# A Nanobody Meets a YecR-like Lipoprotein

Let's begin with a tryptophan. It sits on a helix of our target, a bacterial YecR-like lipoprotein, in a site otherwise made largely of strands and a loop.

Here is the target: MRFSRTFLGLFSVLLLAACATPTTMSATGGSKADGIVEMSYEYGEFQQPVIDPEQGMASAIQRCKAWDYKKAEPFDGGVATCIIPGGLGGCARMRQTISYQCIN

And here is our starting binder, a nanobody: QVQLQESGGGLVQPGGSLRLSCAASGLFSDSYRASWYRQAPGKERELVATTSSGGTSSQYADSVKGRFTISRDNAKNTVSLQMNSLKPEDTAVYYCNLREADSFDAPGYWGQGTQVTVSS

Predicted complex (target, then binder):
């Protein structure tokens, strides 16, 4: 009797789990003169980042107020940047950056 | 000091295309994030498209996804915006912006703007 080799094919399917990961935004750049705050968060290849938009907005407002503005509003969109190359998809760690306009 | 000059704006019919170009004079560093913004009369300035310093990652406003493409050529110190399938709501002054990524109080550079008008 021949032994079946079918068990080897099943192990590959179980490796594709993504985990929700609570993630805090922090200020990573900006310009007082232009009234721009850049807020970023980072995540690994197998993480699903979960951010609190209220936390990001509150932090951006605080930085705008330190520059004598009154409020902050987010721009639509953002930029994903690979900060550590490698991994299965070519990027082991991503940074997502959202810009906020300081306003009076 | 970096100076930016936009070009390629104009009057175009709906469904038409334009290609905006932004020429940077001075040092054009790989550390700069490049963006296009637009502002219509009576509206707030909005981000249209952004690309990473290496040009390998780009993001677009939902209103322009699939129609606009940002690109950059660091060897020629240029940033471009290909705008296809233009609509009247795309009418605005378009601004090129360079800002050093991951840096506080680094100066951002803005062009003077180029007018895009989409009307039948």
């Amino acid at each position: 009797m021949r032994f079946s080799r079918t068990f080897l094919g099943l192990f590959s399917v179980l490796l594709l789990a993504a985990c929700a990961t609570p993630t805090t935004m922090s200020a990573t750049g900006g310009s007082k003169a232009d009234g721009i705050v850049e807020m970023s968060y980072e995540y690994g290849e197998f993480q699903q980042p979960v951010i609190d938009p209220e936390q990001g907005m509150a932090s951006a407002i605080q930085r705008c107020k330190a520059w004598d503005y009154k409020k902050a509003e987010p721009f639509d969109g953002g930029v994903a940047t690979c900060i550590i190359p490698g991994g299965l998809g070519g990027c082991a760690r991503m940074r997502q950056t959202i810009s906020y306009q300081c306003i009076n | 000091q970096v100076q930016l000059q936009e070009s390629g704006g104009g009057l175009v019919q709906p469904g038409g295309s334009l290609r905006l170009s932004c020429a940077a004079s001075g040092l054009f560093s790989d550390s700069y994030r490049a963006s296009w913004y637009r502002q219509a009369p009576g509206k707030e300035r909005e981000l249209v498209a952004t690309t990473s310093s290496g040009g390998t990652s780009s993001q677009y406003a939902d209103s322009v996804k699939g129609r606009f493409t940002i690109s950059r050529d660091n060897a020629k110190n240029t940033v471009s915006l290909q705008m296809n399938s233009l609509k009247p709501e795309d009418t605005a002054v378009y601004y090129c912006n360079l800002r050093e990524a991951d840096s506080f109080d680094a100066p951002g550079y803005w062009g003077q703007g180029t007018q895009v008008t989409v009307s039948s």

Numbering runs sequentially along each chain, without an antibody scheme. Every structure and every change in binding is computed, and none is confirmed by measurement. In each trial, a script makes one or more swaps in the best design so far, which I'll call the template.

## 1. Q59D/S103E/F104W

In the binder's CDR2, Q59 rests on target G78 and V79. In CDR3, S103 pairs backbones with target T28 and G30, while F104 covers target A27 through G29 and R63.

Predicted engagement of the target wanes, so we keep the template. With no reliable pose, we can't assign blame among the swaps.

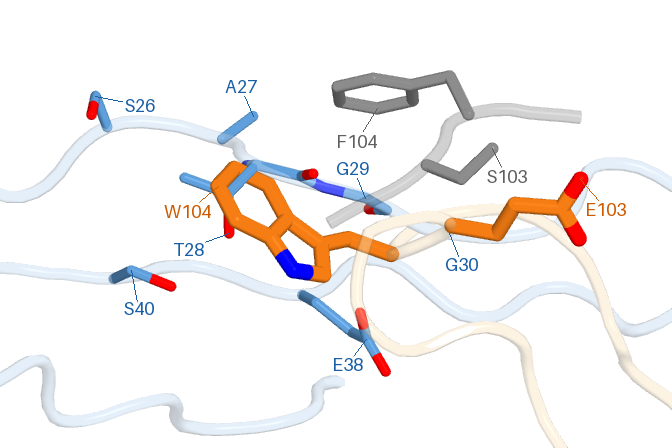
F104W and S103E are overlaid on the earlier pose near target A27 through G30, with old side chains gray, new ones orange and target residues blue. Here and below, any dashes link polar atoms that lie close in one sampled model; the text counts only contacts that most of the models share.

## 2. S52V

Binder S52, in CDR2, only grazes target V79 and T81.

The variant's predicted engagement remains about steady, and serine stays. Valine's placement is uncertain, but a little hydrophobic bulk apparently buys nothing here.

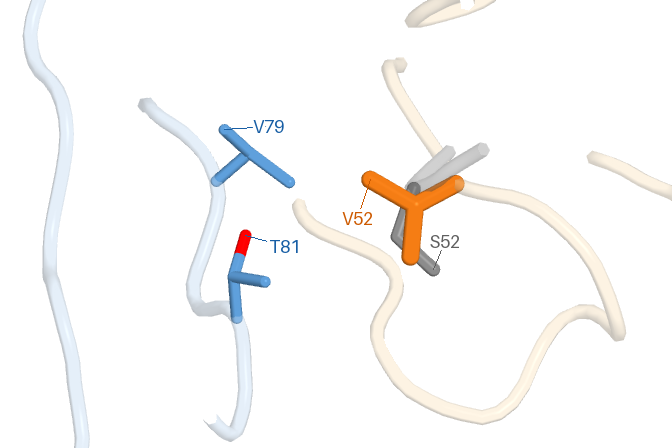
S52V appears beside target V79 and T81.

## 3. R33H

In CDR1, binder R33 forms a salt bridge with E38 on a target strand.

When R33H enters the template, modelled binding declines, so we drop it. There is no dependable pose, though histidine, shorter and mostly neutral, probably cannot maintain that bridge.

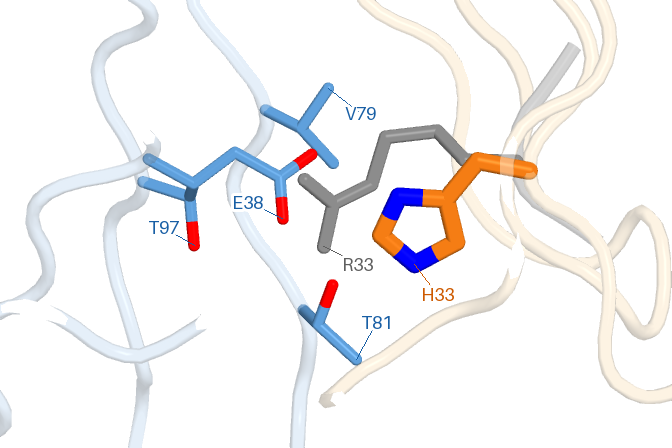
R33H is shown with target E38, V79, T81 and T97.

## 4. S57K

Binder S57, in CDR2, hydrogen-bonds to the backbone of target A80.

Once lysine is in place, the binder is predicted to bind more loosely, and we keep serine. The geometry is unresolved, but a long, charged side chain may be unable to make that close bond.

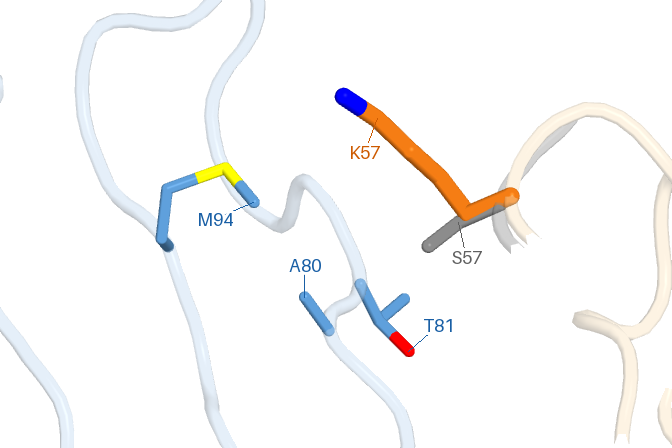
S57K is overlaid on the earlier pose near target A80, T81 and M94.

## 5. S57I

The same serine, bonded to target A80, now becomes isoleucine.

After this swap, the binder is expected to hold on more loosely than the template does, so serine stays again. No trustworthy pose emerges. Isoleucine and lysine both lack a hydroxyl, which suggests a shared cause.

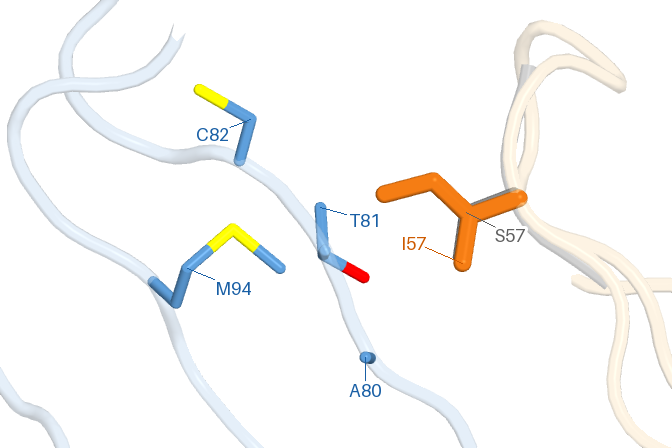
S57I appears with target A80, T81, C82 and M94.

## 6. S52N

We return to binder S52 and its faint contact with target V79 and T81.

Honestly, this mutant looks like an improvement in the predictions, and it becomes the template. N52 hydrogen-bonds to target A80's backbone, probably because its amide reaches farther than serine and offers polarity that valine lacks. Elsewhere, binder S57 settles against A80, and framework R45 bonds to target D34's backbone.

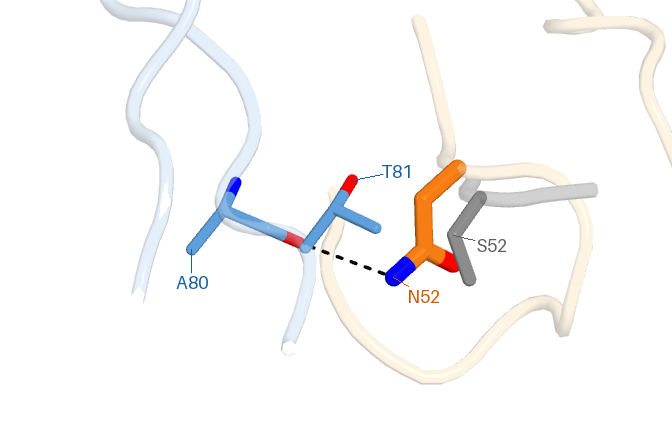
S52N is shown beside target A80 and T81.

## 7. S103G

In this template, binder S103 shares a backbone hydrogen bond with target G30.

Computed engagement weakens, and we set the swap aside. Glycine can make the same backbone bond, so that contact doesn't explain the result, and we have no reliable structure to consult.

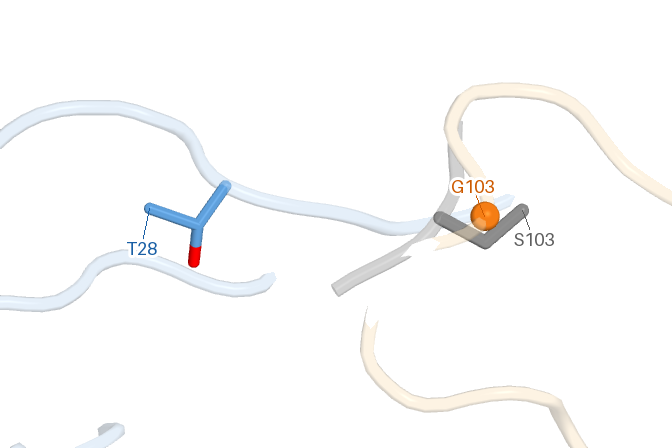
S103G appears next to target T28.

## 8. G108K

Binder G108, in CDR3, hydrogen-bonds through its backbone to target D34.

The variant's predicted engagement intensifies, and we carry it forward. K108 forms a salt bridge with D34 and a hydrogen bond to target S31, so charge pairing plausibly drives the gain.

Other contacts shift too. Binder R33, Y37 and L47 now lean on target V79, D34 and I36, respectively. The recent R45 and S57 gains disappear, as does binder D105's backbone bond to target G30.

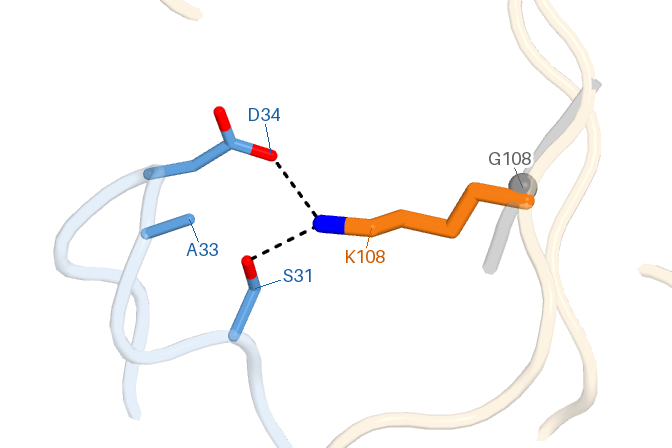
G108K is shown near target S31, A33 and D34, with the old binder overlaid on the new pose.

## 9. S53G/S57T/S103G

Binder S53, in CDR2, has no lasting target contact. S57 touches target V79 and bonds to A80, while binder S103 pairs backbones with target T28 and G30.

When these swaps enter the template, predicted binding improves, and all are kept. G53 still has no steady partner, T57 preserves serine's contacts, and G103 retains only the T28 bond. These contacts don't explain the gain. Since S103G alone was unfavorable on an earlier template, its companions may compensate, or its effect may depend on context.

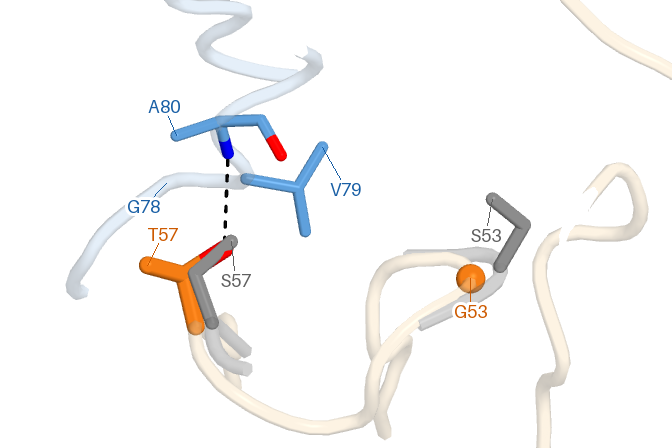
S57T and S53G appear with target G78, V79 and A80.

## 10. D105E

Binder D105, in CDR3, currently has no stable partner on the target.

Once glutamate is in place, the binder is predicted to bind more tightly, giving us a new template. E105 restores the backbone bond with target G30, lies against and hydrogen-bonds to S31, and bonds to K32's backbone. The charge is unchanged, so extra reach is the likely reason.

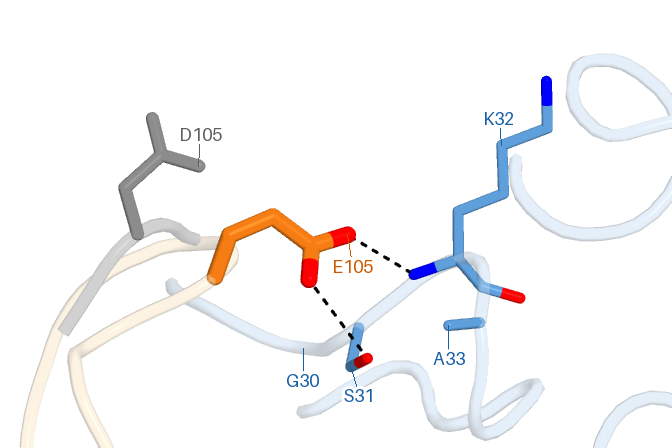
D105E is shown along target G30 through A33.

## 11. R33M/T57A/F104Y

Binder R33 bridges to target E38, touches V79 and T97, and hydrogen-bonds to T97. Binder T57 holds target V79 and A80, while F104 spans target A27 through G30, R63 and our opening tryptophan, W67.

After these swaps, the modelled hold is far looser than the template's, and we discard them. M33 and A57 keep only their packing against V79, which binder Q59 now touches too. Y104 loses A27 and trades packing on R63 for a hydrogen bond. Lost polar bonds at 33 and 57 would fit earlier trials, though no swap is isolated here.

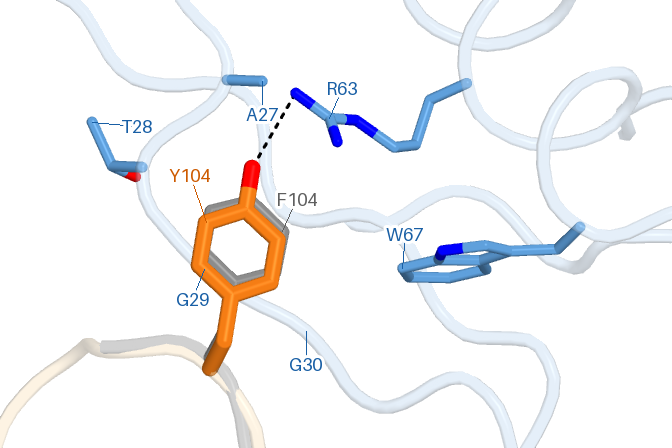
F104Y appears among target A27 through G30, R63 and W67.

## 12. S58Y/F104W/K108G

Binder S58, in CDR2, pairs backbones with target G78. F104 lies between the target's strand and helix, and binder K108 bridges to target D34.

Honestly, this mutant looks like a large step backward in the predictions, so the template stands. No pose is dependable. Removing the helpful lysine plausibly contributes, but either new aromatic could also matter.

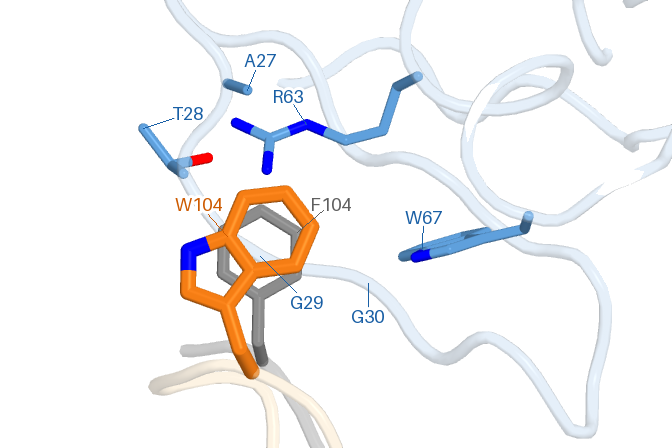
F104W is shown with target A27 through G30, R63 and W67.

## 13. T57V

Binder T57 rests against target V79 and hydrogen-bonds to A80's backbone.

Predicted engagement falls sharply, and threonine stays. Even without a settled pose, the comparison is instructive: valine has nearly threonine's shape, with a methyl replacing the hydroxyl. That points to the hydrogen bond as what matters.

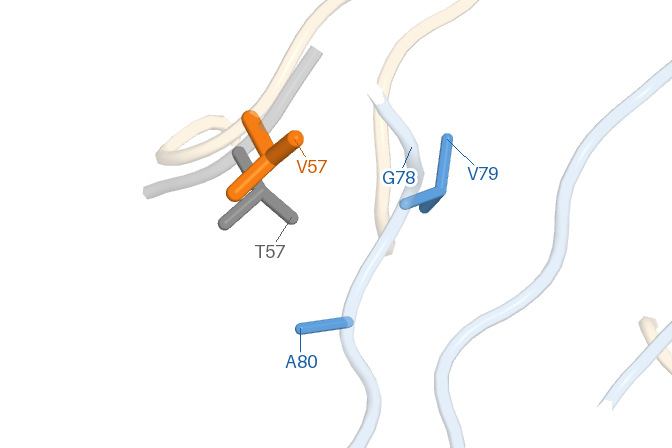
T57V appears beside target G78, V79 and A80.

## 14. G54D/R99K/F104W

Binder G54, in CDR2, makes no consistent contact. In CDR3, R99 bridges to target E38, and F104 covers target A27 through G30, R63 and W67.

The variant's computed engagement intensifies, and it becomes the template. D54 has no steady partner, K99 keeps the bridge, and W104 touches the same residues as phenylalanine. The larger ring may fill the space better, but it also appeared in two losing combinations, so we can't single it out for credit.

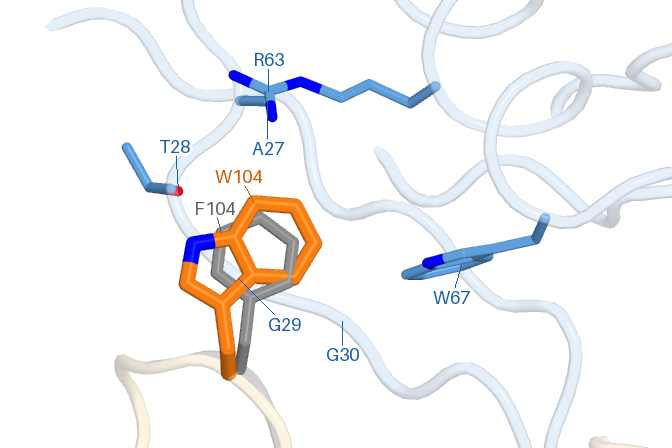
F104W is drawn against target A27 through G30, R63 and W67.

## 15. Q59N

Binder Q59 now lies on target loop residues F75, G77 and G78, and hydrogen-bonds to both the backbone and side chain of target S99.

When Q59N enters the template, predicted binding declines steeply, so we keep glutamine. N59 lies along target D76 through G78, bonding to the D76 and G78 backbones, but loses F75 and S99. Binder N52 also slips off target V79. The shorter amide apparently cannot span from loop to strand.

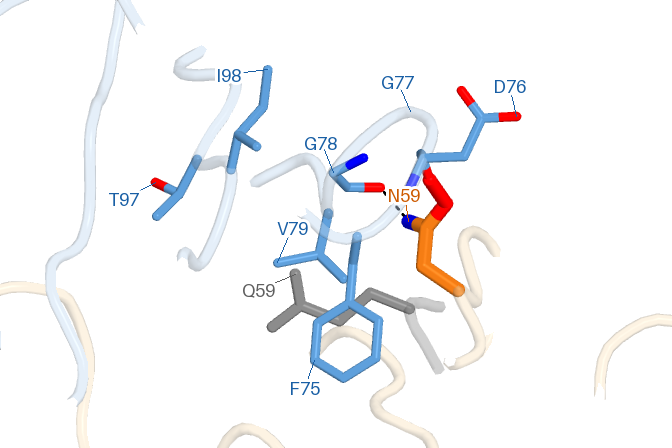
Q59N appears with target F75 through V79, T97 and I98.

## 16. T57S

Again we swap binder T57, which touches target V79 and bonds to A80.

After T57S, the binder is expected to hold on about as tightly as the template, which we retain. Serine gives up V79 but keeps the A80 bond, suggesting that the hydroxyl matters more than the methyl.

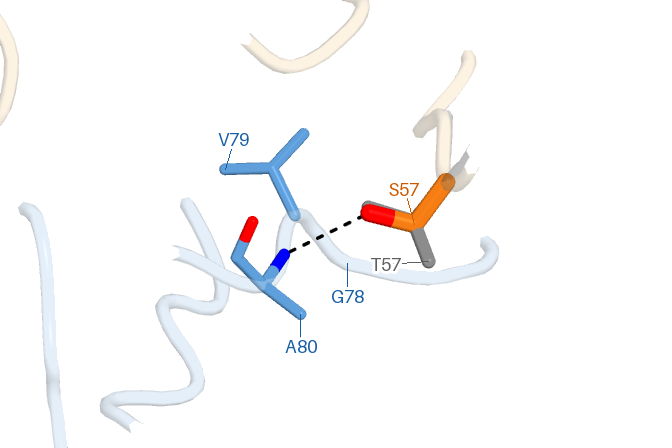
T57S is shown near target G78, V79 and A80.

## What this target wants

The best design comes from trial 14 and carries S52N/S53G/G54D/S57T/R99K/S103G/F104W/D105E/G108K. Its predicted binding is far better than the starting design's, and its interface is confidently modelled.

Here is its sequence: QVQLQESGGGLVQPGGSLRLSCAASGLFSDSYRASWYRQAPGKERELVATTNGDGTTSQYADSVKGRFTISRDNAKNTVSLQMNSLKPEDTAVYYCNLKEADGWEAPKYWGQGTQVTVSS

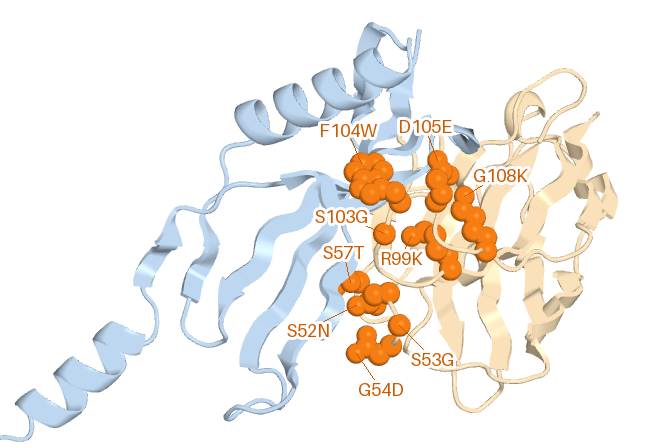
The final complex shows the target in pale blue and the binder in pale orange, with side chains changed from the start as orange spheres.

So what do the predictions favor? First, complementary charges: binder R33 and K99 against target E38, binder K108 against target D34, and binder D102, never swapped, against target R95.

Next, they favor polar side chains with suitable reach. In the binder, that means asparagine at 52 and a small hydroxyl-bearing residue at 57 for target A80, glutamine at 59 for target S99, and glutamate at 105 for target S31 and K32.

They also favor a CDR3 backbone paired with target T28 and G30, with a large aromatic at binder 104 against target R63 and W67, although tryptophan's own advantage is never isolated.

Finally, they argue against removing the binder's positive charge at 33 or 108, losing the hydroxyl at 57, or shortening 59. On this surface, even a conservative swap can carry a large predicted cost.